Substitutions in a nanobody directed at a Paenibacillus histone acetyltransferase

The target was a Paenibacillus histone acetyltransferase, or possibly one domain of it, with this sequence: MGDPLIGWAAARTNDVVFVYEQGGQVVGYIHGSPYELLFSGSLVNVLGFVVKKSRRNQGIGGKLIGHLEQWGQEHGFSGIKLLSHPSRTAAHRFYERRGYRFTKDQKNFIKNWQE

The starting binder was a 126-residue nanobody (VHH): EVQLVESGGGVVQPGGSLRLSCAASGFTVEDSLMHWVRQAPGKGPEWVSSIVGIGDPTLYADSVKGRFTISRDNSKNTLYLQMNSLRPEDTALYYCARTSSDGVVLVRNRRYFQYSSQGTLVTVSS

Backbone model:
């Protein structure tokens, strides 16, 4: 058994994607990625979460995030982390109803190597 | 009825490139979960890449990240795999696949491929 941190990364380094299919079509998806932390419980970071506008309010979002929650629990993660644009108030209510807690606003910075 | 027909395989030197195509009929690729899968001689199937349909998120096996690109052309109802910087270990029969079931589906669950193509051989050798 290697270093505990290295062991954690090796055991669960892959992203997970669930889709919701209706009639052979994908009408929603959720994308989770391991967010490994050195000094606290690691989280599943939601990198994408979409339900087609015409199919919203049919419980699809709840089924998708519920499966991601179960997956995270089964793989030893301590919870889910997500970011949501401040203007998406309906999404914020959805998360709050499911027990998610708003913590903070953050500035987002990116540096790309490929330029 | 659902059909998937792939093409574009061949023999290439290490470091070379190939583009695989997968023409679909009986359904539209635009909103479908589609996959590329490969099977090297004497080995079991290996998932290579998926494209989700909504928002076009793409996923790749670690062994091909940065070298392969999955894409689609909805006007031609065709899925593509651009393979660059090919290595001898990429030698395999490549096929495209589609899963279809109602409800929540884990994208990398290859045990439930309902429709797949016959395959196109890619050989990478000097």
């Amino acid at each position: 058994m290697g270093d505990p941190l290295i062991g954690w990364a090796a055991a669960r380094t892959n992203d997970v994607v669930f889709v919701y299919e209706q009639g052979g079509q994908v009408v929603g998806y959720i994308h989770g990625s391991p967010y490994e932390l050195l000094f606290s419980g690691s989280l599943v970071n939601v990198l994408g979460f979409v339900v087609k506008k015409s199919r919203r309010n049919q419980g699809i979002g709840g089924k998708l995030i519920g499966h991601l929650e179960q997956w995270g629990q089964e793989h030893g993660f301590s919870g889910i982390k997500l970011l949501s644009h401040p203007s998406r108030t309906a999404a914020h209510r959805f998360y709050e109803r499911r027990g998610y807690r708003f913590t903070k606003d953050q500035k987002n910075f990116i540096k790309n190597w490929q330029e | 009825e659902v059909q998937l027909v792939e093409s574009g395989g061949g023999v290439v030197q290490p470091g070379g490139s190939l583009r695989l195509s997968c023409a679909a009929s009986g359904f539209t690729v635009e909103d479908s979960l589609m996959h590329w899968v490969r099977q090297a001689p004497g080995k079991g199937p290996e998932w290579v890449s998926s494209i989700v349909g909504i928002g076009d998120p793409t996923l790749y096996a670690d062994s091909v990240k940065g070298r392969f690109t999955i894409s689609r052309d909805n006007s031609k109802n065709t899925l593509y795999l651009q393979m660059n910087s090919l290595r001898p270990e990429d030698t395999a029969l490549y096929y495209c696949a589609r899963t279809s079931s109602d409800g929540v589906v884990l994208v990398r669950n290859r045990r439930y491929f309902q429709y797949s193509s016959q395959g196109t051989l890619v050989t990478v050798s000097s």

Residues were numbered sequentially along each chain, without an antibody scheme. The target site centred on two strands, V16 to Q22 and Q25 to Y29, joined by a turn at G23 and G24. It extended to V50 and K52, and to the helical residues K63, L64 and H67.

In the starting complex, binder G103, V105 and V107 paired with target E21, V19 and V17 through backbone hydrogen bonds, like an added strand. All structures and binding outcomes here were computed predictions, with no experimental affinity data behind them. Each candidate was built on and compared with the baseline, the best design up to that point.

1. With D to L at position 31 and G to I at position 103, predicted binding suffered severely. Binder D31 had rested against target Q25, bonded to the V26 backbone and formed a salt bridge with K52. Leucine cannot form that bridge, and a branched isoleucine may have crowded the backbone pairing with target E21. The candidate could not be placed reliably, so neither explanation was confirmed, and it was dropped.

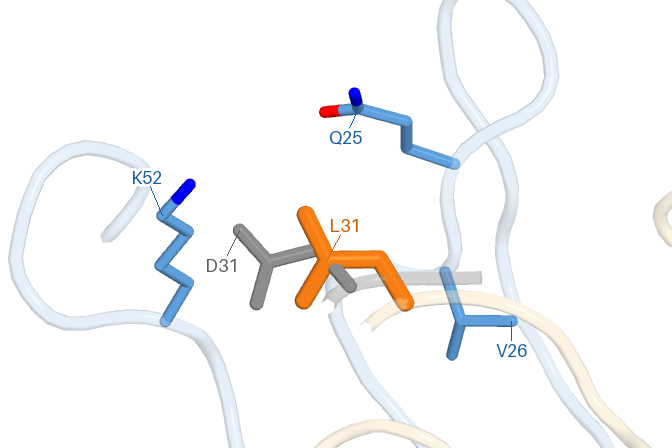
D to L at binder position 31 beside target Q25, V26 and K52, with the old side chain gray, the new one orange and target residues blue. Here and below, any dashes link polar atoms that lie close in one sampled model; some don't hold up in repeat predictions, and the text doesn't count them.

2. D to T at position 102 and G to S at position 103 sent modelled binding far below the baseline. The original residues had hydrogen-bonded to the backbone of target G23 and E21, respectively, and no dependable complex emerged without them. The binder loop may need glycine's flexibility here, although losing the aspartate could also have been responsible. Neither substitution was kept.

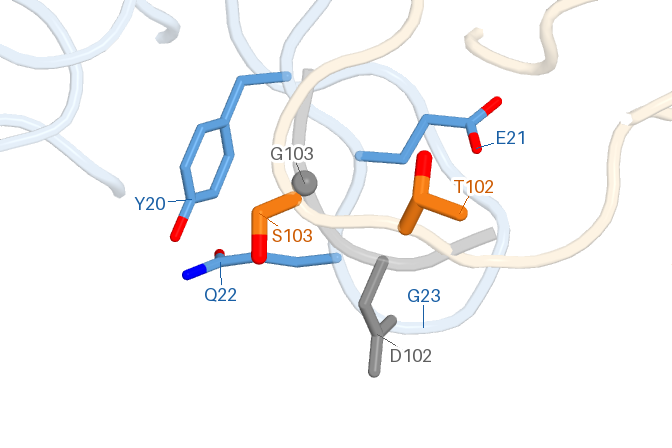
D to T at position 102 and G to S at position 103, with target Y20 through G23.

3. Swapping R to L at position 110 left the nanobody a stronger predicted binder, and this became the baseline. Neither residue held a lasting contact with the target. Elsewhere, binder L33 gained packing against target V19, while binder R98 lost its hydrogen bond to the target G24 backbone. The effect was presumably indirect, perhaps through a shift in the loop.

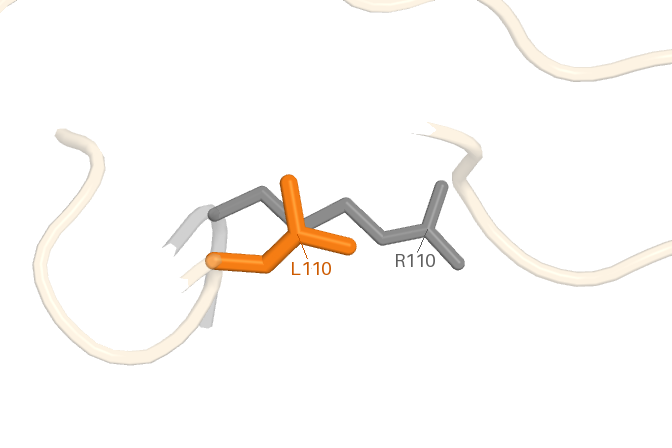
R to L at position 110, with no target residue near enough to draw.

4. For P to G at position 57, computed binding declined. Proline had lain against target Y29, whereas glycine kept no stable contact. Binder L33 also lost target V19, and binder I54 lost target V50. Removing a rigid, nonpolar ring probably loosened this part of the interface. Proline was retained.

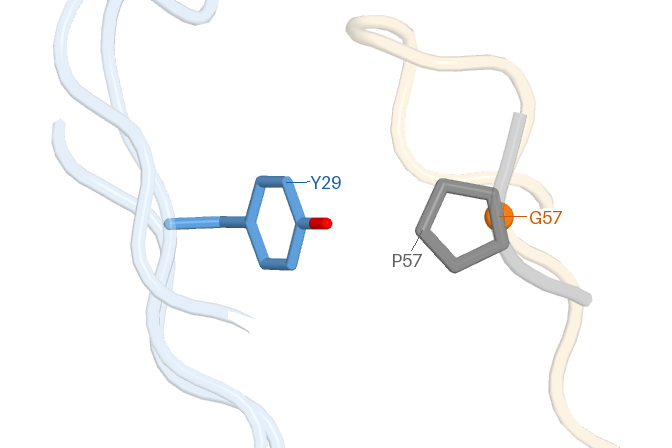
P to G at position 57, next to target Y29.

5. L to F at position 33 and V to I at position 105 brought predicted binding sharply down from the baseline. Both original residues had engaged target V19, L33 by packing and V105 through its backbone. Larger side chains may have overfilled that space, but the candidate's placement was too uncertain to tell. Both substitutions were discarded.

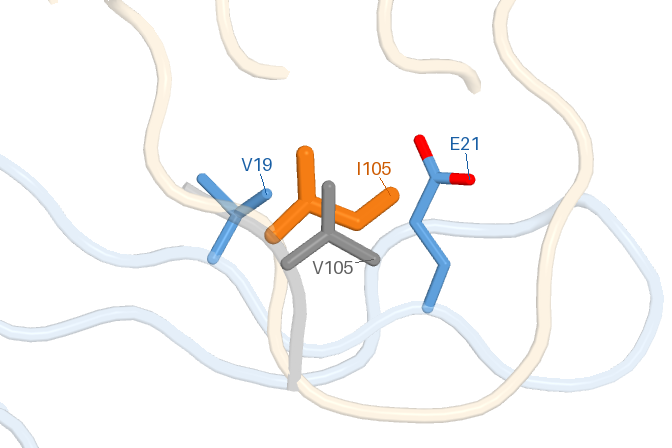
V to I at position 105, with target V19 and E21.

6. Introducing V to I at position 104 and L to A at position 106 gave a binder expected to be about equally good. Like valine, I104 nestled among target F18, Y20, K63, L64 and H67, and A106 still reached target F18. This preserved packing plausibly explained the tolerance. The baseline stood.

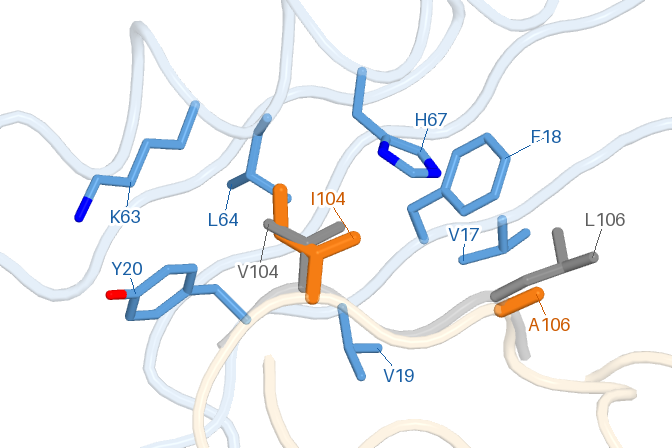
V to I at position 104 and L to A at position 106, with target F18, Y20, K63, L64 and H67.

7. With S to L at position 32 and T to R at position 99, modelled binding deteriorated greatly. Binder S32 had only grazed target G24 and V26, and binder T99 had grazed target E21. Arginine might seem a natural partner for that glutamate, yet no credible bound arrangement resulted. One or both positions may have lacked room for a long side chain, and the pair was rejected.

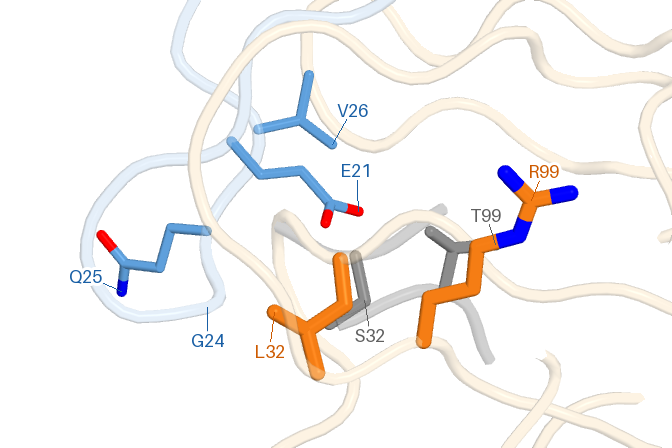
S to L at position 32 and T to R at position 99, near target E21, G24, Q25 and V26.

8. I to L at position 54 and S to H at position 101 raised predicted binding above the baseline, and both were carried forward. L54 kept the packing against target G28, Y29, V50 and K52 but exchanged V26 for V27. H101 preserved the hydrogen bond from its backbone to target E21. Leucine's shape may have suited this largely nonpolar patch better, although its contribution was not isolated. The gain came despite the loss of the salt bridge between binder D31 and target K52.

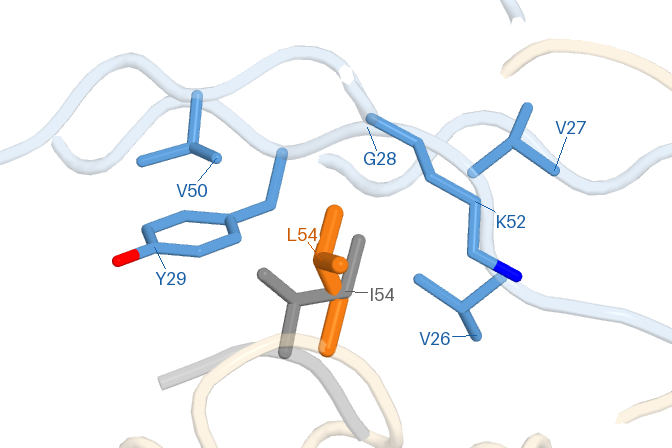
I to L at position 54, among target V26 through Y29, V50 and K52.

9. Exchanging T to I at position 99 and D to F at position 102 produced a much weaker predicted binder, which was set aside. Position 99 still only brushed target E21. F102 leaned on target Q22 but gave up aspartate's hydrogen bond to the target G23 backbone, and binder L33 lost target V19. New packing apparently did not compensate for these losses, though I99 may have shared the blame.

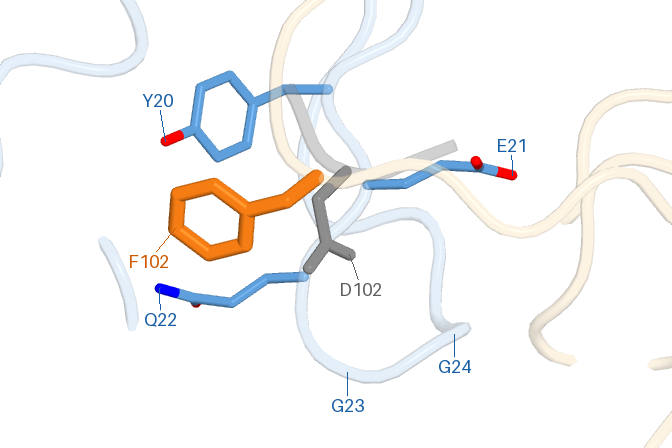
D to F at position 102, alongside target Y20 through G24.

10. In the case of G to P at position 103 and V to N at position 105, computed binding fell steeply. These positions had paired with the backbone of target E21 and V19, and the candidate had no trustworthy binding mode. Proline lacks an amide hydrogen and asparagine favors strands less than valine does, so either could have disrupted the pairing. Neither was adopted.

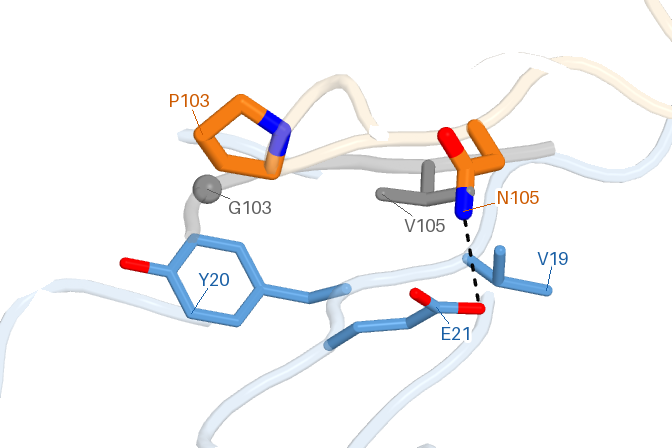
G to P at position 103 and V to N at position 105, with target V19, Y20 and E21.

11. P to L at position 57 held predicted binding roughly level with the baseline. Leucine maintained the contact with target Y29 and also reached target V17 and H31. Taken with the glycine result, this suggested that nonpolar contact with the tyrosine mattered, while wider coverage added little. Proline stayed.

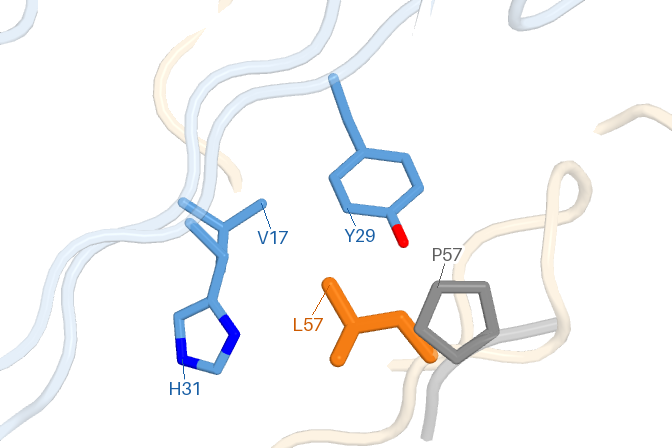
P to L at position 57, with target V17, Y29 and H31.

12. Swapping S to L at position 100 and N to D at position 109 yielded a stronger modelled binder and a new baseline. Serine had skimmed target E21, and leucine lightly touched both E21 and G24. Position 109 had no persistent target contact before or after, and binder V52 lost its packing against target Y29. The contacts did not explain the improvement.

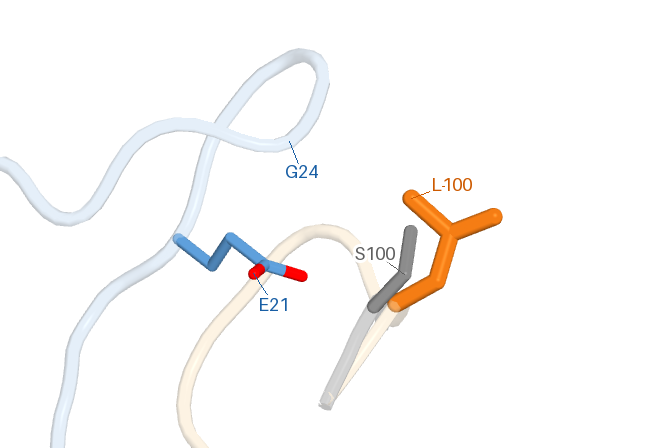
S to L at position 100, near target E21 and G24.

13. With P to W at position 57 and V to Y at position 104, expected binding suffered heavily. W57 packed against target Y29, H31 and L47 and hydrogen-bonded to H31. Binder V52, L54 and L106 also gained contacts with target Y29, V26 and V16, respectively. However, Y104 lost target F18 while keeping its other partners. Tyrosine may have been too large for the space between strand and helix, although tryptophan could not be cleared. The candidate was dropped despite its added contacts.

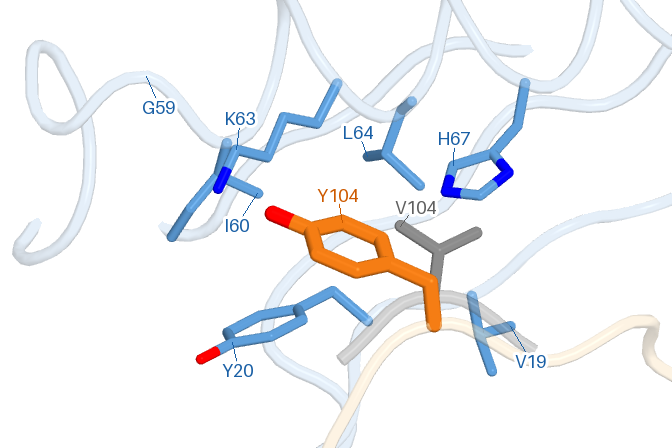
V to Y at position 104, with target Y20, K63, L64 and H67.

14. T to L at position 28 left computed binding essentially flat against the baseline. Neither side chain engaged the target consistently, so the added nonpolar surface probably had nothing to pack against. Threonine remained.

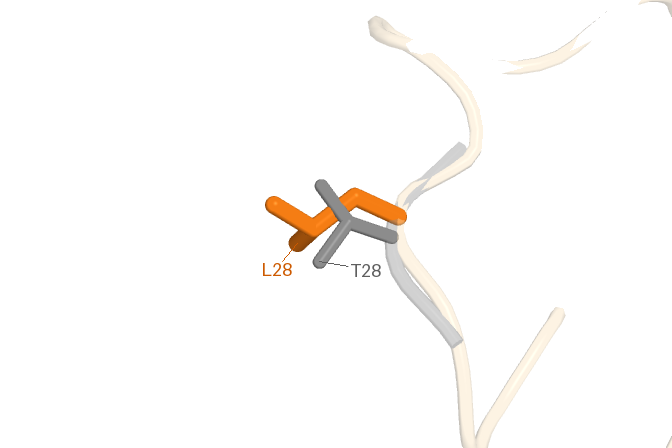
T to L at position 28, with no target residue within drawing range.

15. Introducing G to A at position 53 gave a binder of about the same predicted strength. The added methyl group turned a marginal contact with target V26 into packing, and binder V52 regained target Y29. There appeared to be room for a small side chain but no clear benefit, and glycine was kept.

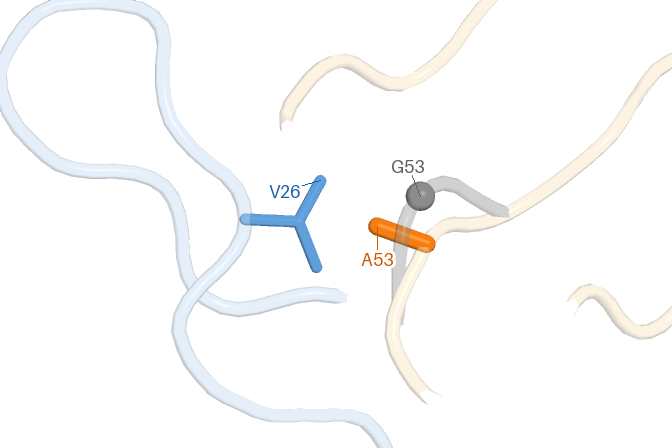
G to A at position 53, beside target V26.

16. For L to H at position 100 and R to T at position 108, modelled binding was largely unaffected. H100 made the same glancing contacts as leucine with target E21 and G24. Position 108 traded faint contacts with target N14 and D15 for one with W8. Both positions seemed peripheral, and the baseline was unchanged.

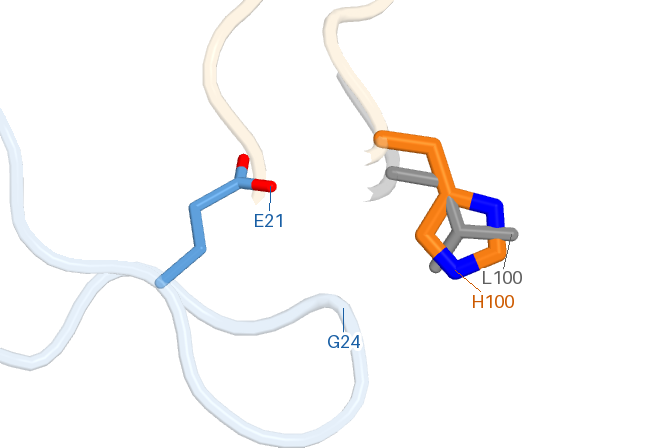
L to H at position 100, with target E21 and G24.

17. L to S at position 100 and H to S at position 101 lowered predicted binding relative to the baseline. The restored serines kept the light contacts with target E21 and G24 and the backbone hydrogen bond to E21. Binder D62 even gained packing and a hydrogen bond with target T13, so the contacts did not account for the decline. At least one of the larger residues apparently helped, and L100 and H101 were retained.

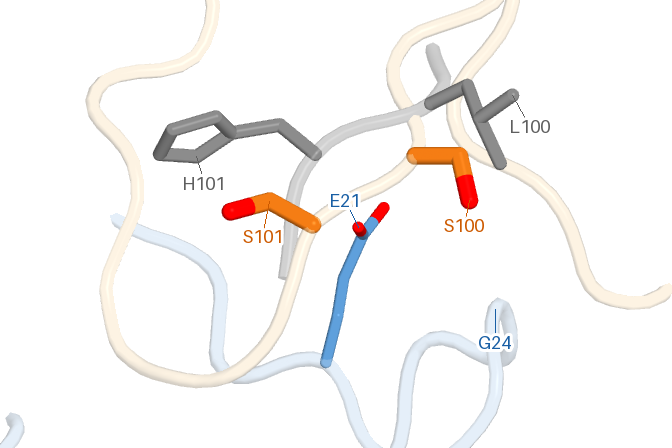
L to S at position 100 and H to S at position 101, near target E21 and G24.

The best design was candidate 12, which combined I to L at position 54, S to L at position 100, S to H at position 101, N to D at position 109 and R to L at position 110. Its interface was modelled with confidence, and its predicted binding was far better than that of the starting nanobody.

Final sequence: EVQLVESGGGVVQPGGSLRLSCAASGFTVEDSLMHWVRQAPGKGPEWVSSIVGLGDPTLYADSVKGRFTISRDNSKNTLYLQMNSLRPEDTALYYCARTLHDGVVLVRDLRYFQYSSQGTLVTVSS

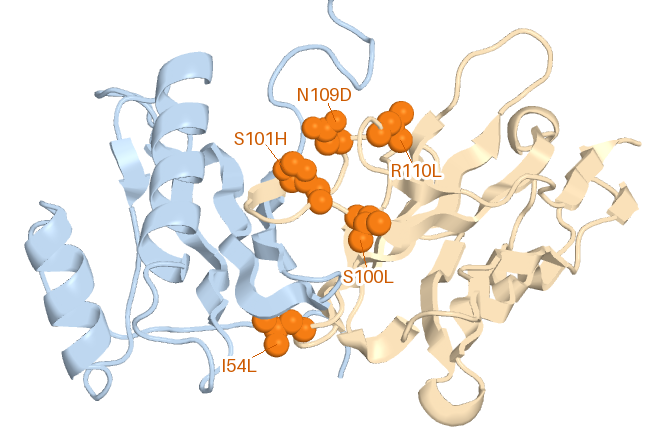
The whole final complex, with the target pale blue, the binder pale orange and side chains that differ from the start as orange spheres.

Overall, the predictions favored a binder that paired its backbone with target E21, V19 and V17 through G103, V105 and V107. Binder D31, H101 and D102 added hydrogen bonds to target V26, E21 and G23, respectively. Around these bonds, moderately sized nonpolar side chains were preferred: valine or isoleucine at position 104 between target F18, Y20 and the helix, leucine at 54 against target Y29 and V50, and proline or leucine at 57 on target Y29. Binder L33, L59 and L106 covered target V19, V17 and F18, with alanine tolerated at 106 alongside I104. Leucine at 110 was the only improvement isolated by a single substitution, as L54 arrived with H101, and L100 with D109.

The predictions disfavored glycine at binder position 57. They also argued against replacing D102, G103 or V105, enlarging positions 32, 33 or 99, or combining large aromatics at 57 and 104, although these cautions rested on paired substitutions. Preserving the backbone pairing and the close nonpolar fit appeared to matter more than adding contacts.